The starting design is a 90-residue minibinder that lays its second and third helices against a helical surface of its target, a glutamyl-tRNA amidotransferase from Candidatus Azambacteria.

Target sequence: MEGNLYRKIEADIKHAFKTGDALRRSVLVMLKSAIANKAIENREKDAAPSDQMVQDLVSIEVKRRRDTMAQYEAAGRADLAEKEKQELAILMDFLPQQLTEEEIASLVDLAVLETKAQGEKDFGKVMGALASKIKGRADGAAVSKIVKAKLLG

Starting design: MRSEPELERLIAALQARYLRRAVREFRAEAGPRSFDEDRLLDIYVELMREFFRELRALHAGRDRRYRRQSQYRELVYALDRALMEAVDRR

Structure prediction before any mutation:
């Protein structure tokens, strides 16, 4: 269980190296470097990095690609946005299956009920109740929009 | 705080150093008659990780996020291409 994602990253680097997949091997080596740095900061060098740590770092890199892609699209640079999309797809292989919009809406409904939320003042309570359920499985900005829509309606 | 032309010069020097190191290490390991693909992979991963770590250290304090992040990744991709060319020319 522990370290399965890190071993998958290492195996994918080896496979991409053998098959000449330049983008995949480069993206994953940068991810491996970020994981190694985090493990040193946490003084955890004696064991494989945990799946939770790997997922957290992958989520950060995914958010960076999403933000960059949106900015290139806004600047009219669809060519550069497409490259960011390709890198994003590689990183998504290391996150759990993402929640659908319908699944997010259902979780939001449950969180509103559980917190007894009645309006916008309860936004933070609802997001707090959702945090663990959506971690690594949904874009936080997309969830936030759905929560705001539910609390206004 | 480094100027933009000074930063570009330091990055170019860093790339040149890693390219020279790559040629040396791949030739020493690959040899003209045989090579160990697992060892070449280890050398590749080590060089790319070290380059990326040093590259981030050079631009500490810069804050142009999306352009800088894309630029740093392109430098890593350029080193990858150069490393594979060095393997092919052994």

From the binder's helix 2, L41 and Y44 rest against the target's F17, and F52 meets its M30. Helix 3 adds V76 and Y77 around that same methionine. Salt bridges join binder D38, R73, E74 and D80 to target K14, E84/E87, K83 and R25, respectively.

All structures and outcomes here are computed, so real binding may differ. Each design is compared with its parent, the best design so far, and every swap is in the binder.

## Design 1

If R53N, Y77W and D80I were made, would binding suffer?

Prediction: Yes, severely. No reliable pose emerges, and the parent stays. In the parent, R53 only grazes target N37, but Y77 hydrogen-bonds to target E87 and D80 pairs with target R25. Tryptophan lacks tyrosine's hydroxyl and isoleucine has no charge, so either could be responsible.

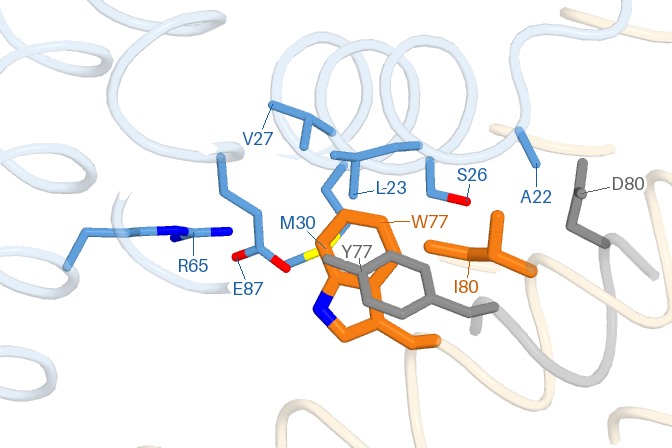
Y77W and D80I near target L23, S26, M30 and E87, with old side chains gray, new ones orange and target residues blue. In every panel, a dashed line is a polar contact in that particular model; some don't hold up in repeat predictions, and the text doesn't count them.

## Design 2

Do Y77N and D80H compromise binding?

Prediction: Yes, badly, and again no dependable pose is found. Asparagine is much shorter than the tyrosine lying across target L23, S26 and M30, and histidine cannot supply the negative charge that suits target R25. The same two positions change together, so we cannot separate them. The parent remains.

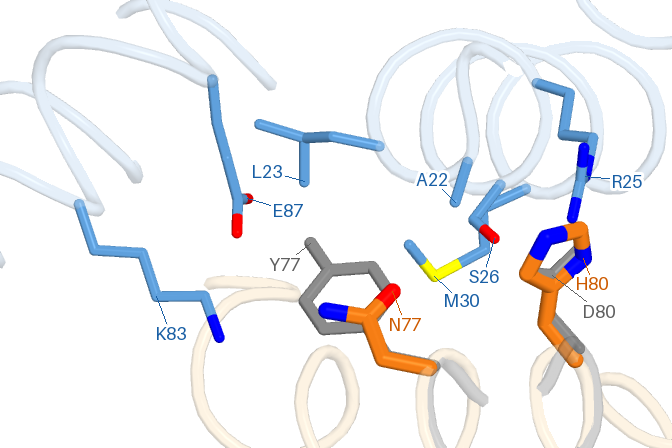
Y77N and D80H, laid onto the parent's pose, near target R25, M30 and E87.

## Design 3

True or false: L41F, Y44W and R49L would cost the binder some binding.

Prediction: False; it gains binding and becomes the parent. F41 and W44 keep their predecessors' contacts and both reach target I13. W44 and L49 each add target V29, while binder R56 gains a hydrogen bond to target S33. Larger rings plausibly cover this hydrophobic patch better, and leucine removes a positive charge beside target K32. The credit belongs to the set.

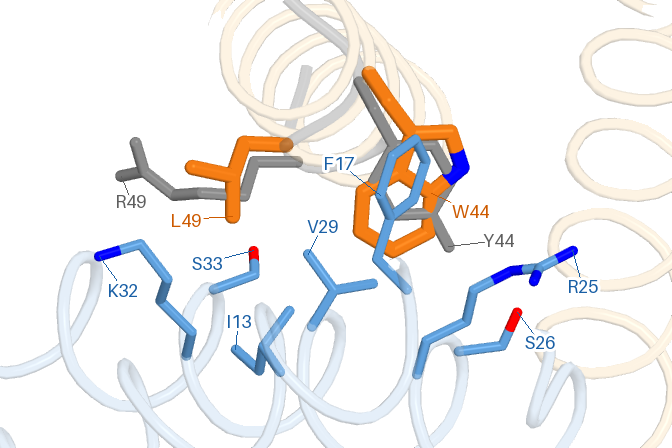
Y44W and R49L beside target I13, F17, V29 and K32.

## Design 4

What is the net effect of R56L, Q69D and D80L?

Prediction: A large net loss in binding, with no trustworthy pose, so none is kept. Leucines can make neither R56's hydrogen bond to target S33 nor D80's salt bridge to target R25. Q69 only brushes target R64 in the parent. Position 80 is a recurring suspect, though it has company here too.

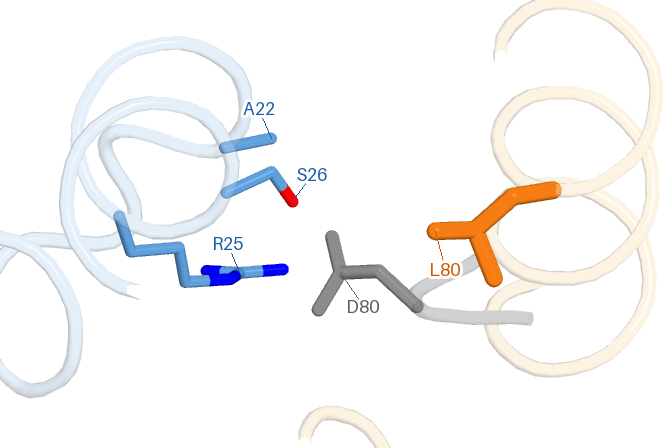
D80L, laid onto the parent's pose, beside target A22, R25 and S26.

## Design 5

Would L49F and F52L make this binder worse or better?

Prediction: Neither, so the parent stands. F49 trades target V29 for A36 while staying against K32 and S33. L52 touches target M30 and S33 just as phenylalanine does, suggesting that position 52 needs no aromatic ring.

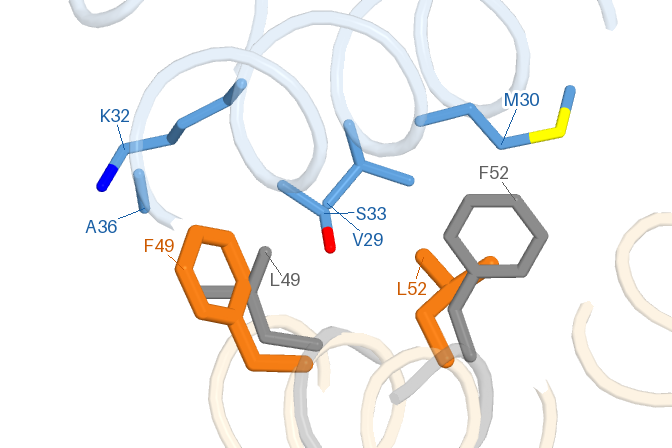
L49F and F52L among target V29, M30, K32, S33 and A36.

## Design 6

Are W44F, M48W and Q69E positive, negative or null for affinity?

Prediction: Strongly negative, most likely, and the swaps are dropped. F44 retains target F17 and R25 but gives up I13 and V29. W48, despite its bulk, touches only target V29, as methionine does, and E69 finds no lasting partner. Binder D38 also loses its salt bridge to target K18, and S70 its hydrogen bond to target Y72. The smaller ring at 44 is a plausible cause, though it is not tested alone.

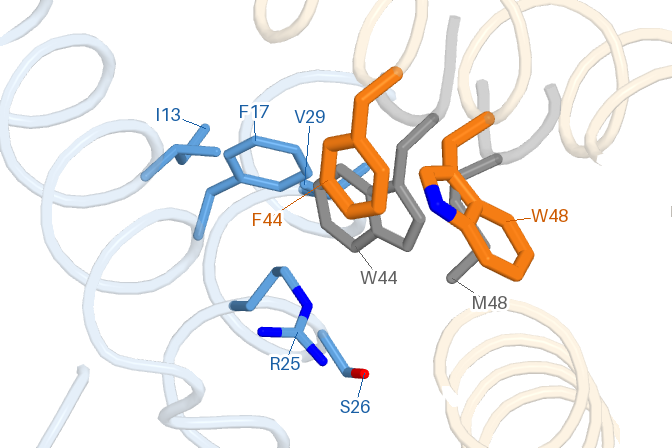
W44F and M48W near target I13, F17, R25 and V29.

## Design 7

If D38E and Y66R were made, would binding suffer?

Prediction: No, it would hold steady, and we keep the parent. E38 preserves the salt bridges to target K14 and K18. R66 abandons tyrosine's contacts with target T68, Q71 and Y72, pairing with target D67 but approaching the like-charged K63. Those gains and losses may cancel.

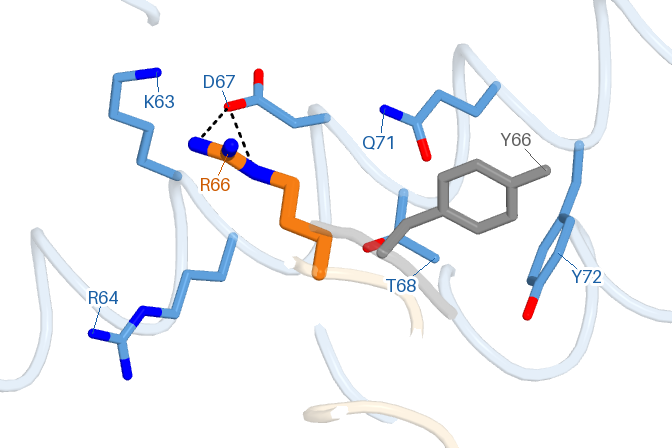
Y66R near target K63, D67, T68, Q71 and Y72.

## Design 8

Do L49Q, E74D and Y77H compromise binding?

Prediction: No, binding is about the same, and the parent is unchanged. Q49 loses target V29, while D74 still pairs with target K83. H77 sheds most of tyrosine's packing yet keeps the hydrogen bond to target E87, which may matter more than the bulk. Binder R56 loses its bond to target S33 without evident cost.

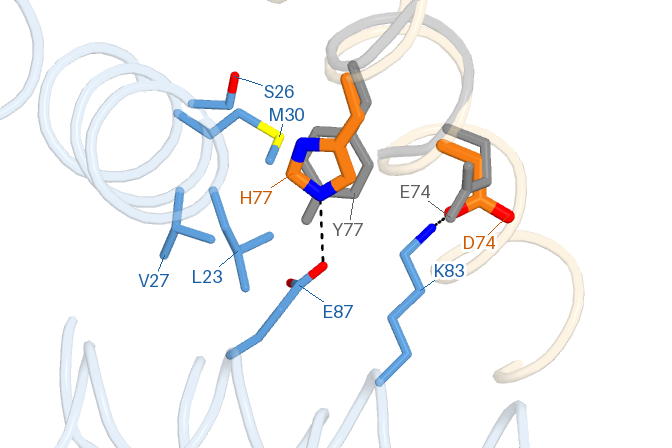
Y77H and E74D near target S26, M30, K83 and E87.

## Design 9

True or false: L40Y, F41S and S70D would cost the binder some binding.

Prediction: True, binding is lost, and the parent stays. Y40 makes fuller contact with target F17, but both S41 and the neighboring W44 lose target I13. D70 keeps the hydrogen bond to target Y72 while bringing negative charge toward target E84 and E87. Thinner hydrophobic cover and charge repulsion could both contribute.

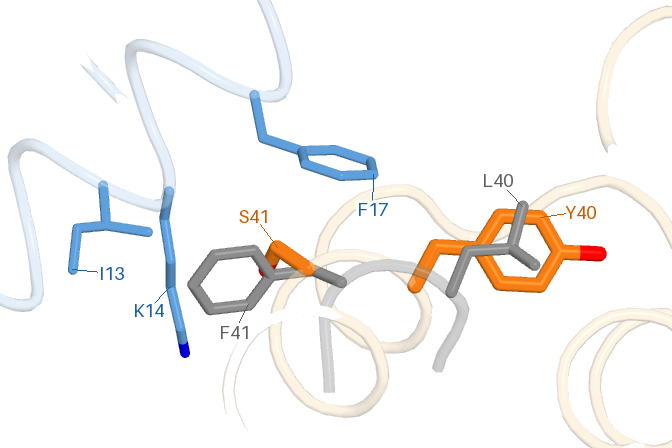
F41S and L40Y beside target I13, K14 and F17.

## Design 10

What is the net effect of F41M and D80S?

Prediction: A large net loss in binding; no convincing pose forms, and both are discarded. Methionine replaces the ring lying on target I13, K14 and F17, and serine removes the charge facing target R25. Since even serine at 41 leaves a pose in design 9, position 80 is the likelier cause.

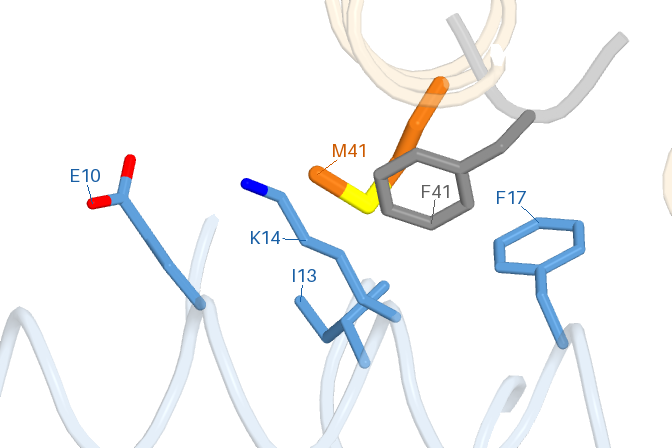
F41M beside target E10, I13, K14 and F17.

## Design 11

Would L49E and E74L make this binder worse or better?

Prediction: Neither better nor worse, so the parent continues. E49 exchanges contact with target V29 for a salt bridge to K32. L74 gives up the salt bridge to target K83 and scarcely reaches it. One ion pair may offset the other, or both positions may simply be forgiving.

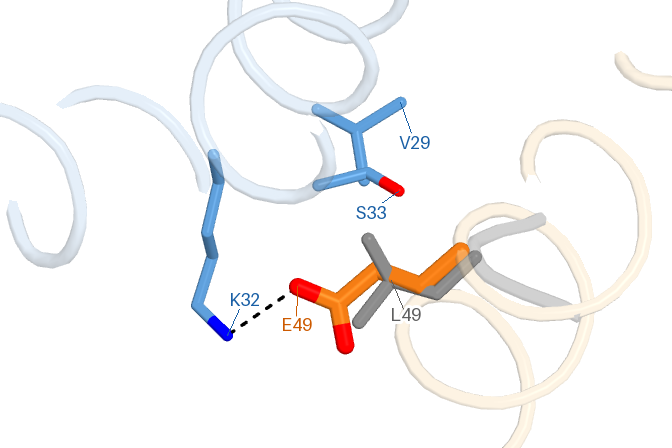
L49E beside target V29, K32 and S33.

## Design 12

Are D38W, S70M and R73Y positive, negative or null for affinity?

Prediction: Strongly negative, most likely, with no reliable pose, and none carries forward. The swaps remove D38's charge opposite target K14 and K18, S70's hydroxyl beside target Y72, and R73's charge opposite target E84 and E87. Losing salt bridges on both helices is a reasonable explanation, but we cannot apportion the damage.

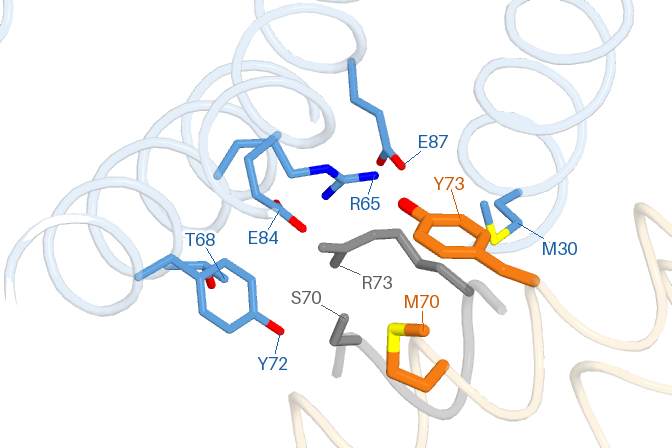
R73Y and S70M, laid onto the parent's pose, near target M30, Y72, E84 and E87.

## Design 13

If D38E, F52L and D80V were made, would binding suffer?

Prediction: Yes, greatly. No credible pose remains, so the parent stays. Recall that D38E and F52L each keep their contacts and are tolerated in earlier designs. That points to D80V, which leaves target R25 without its acidic partner, although this combination could behave differently from its parts.

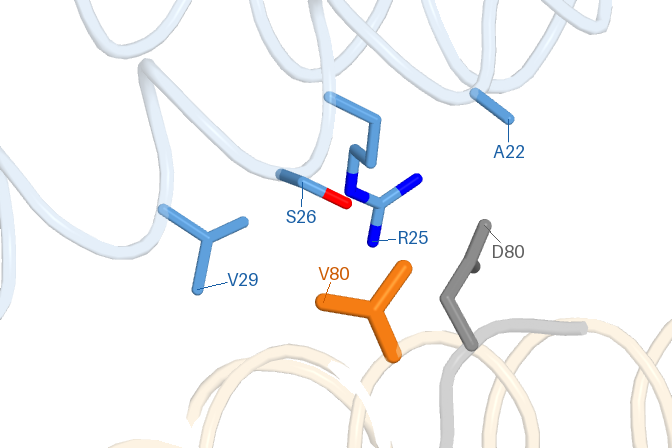
D80V beside target A22, R25, S26 and V29.

## Design 14

Do F52I and S70R compromise binding?

Prediction: They don't; they strengthen it, and this becomes the parent. I52 holds target M30 and S33 and adds V29. R70 replaces serine's hydrogen bond to target Y72 with packing against Y72 and K83, plus salt bridges to E84 and E87. Binder E74 loses its pairing with target K83. A long, positive side chain seems well suited to this acidic patch, though I52 may share the credit.

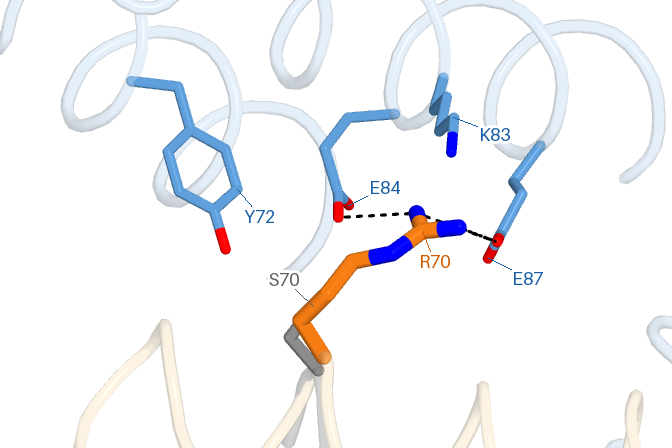
S70R among target Y72, K83, E84 and E87.

## Design 15

True or false: Y66P and Y77Q would cost the binder some binding.

Prediction: False; binding is retained at about the same level, and the parent stays. P66 keeps only target T68, losing Q71 and Y72. Q77 gives up packing on target L23, S26 and M30 but, like histidine, still hydrogen-bonds to E87. The binder's own Y72 now meets target M30, perhaps compensating.

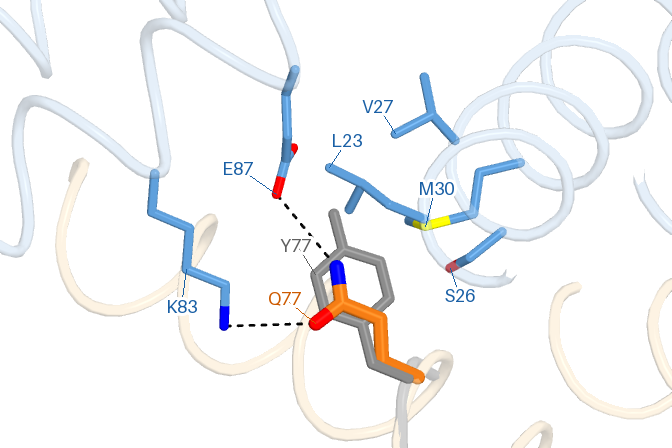
Y77Q near target L23, S26, M30 and E87.

## What this target wants

The best design overall is design 14, carrying L41F, Y44W, R49L, F52I and S70R. It is predicted to bind far better than the start, with a confidently modelled interface.

Final design: MRSEPELERLIAALQARYLRRAVREFRAEAGPRSFDEDRLFDIWVELMLEFIRELRALHAGRDRRYRRQRQYRELVYALDRALMEAVDRR

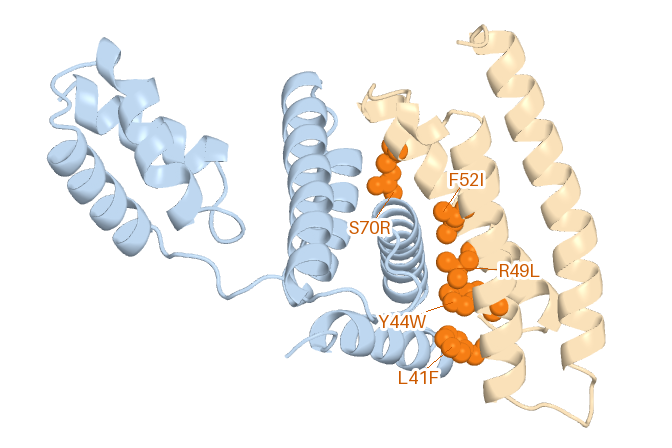
The final complex, with the target pale blue, the binder pale orange and side chains that differ from the start as orange spheres.

On the binder's helix 2, the predictions favor large aromatics, F41 and W44, over target I13 and F17, and a hydrophobic residue such as I52 against target V29 and M30. They also favor matching charges: an acid at binder 38 for target K14 and K18, arginines at 70 and 73 for target E84 and E87, and aspartate at 80 for target R25.

At binder 77, tyrosine, histidine and glutamine all serve, each hydrogen-bonding to target E87. Positions 49, 66 and 74 accept varied chemistry.

The predictions argue against shrinking the rings at 41 and 44 or stripping the charges at 38 and 73, though each is tested only alongside other swaps. Above all, they favor keeping D80: it is never changed alone, but every design that replaces it loses a reliable modelled pose.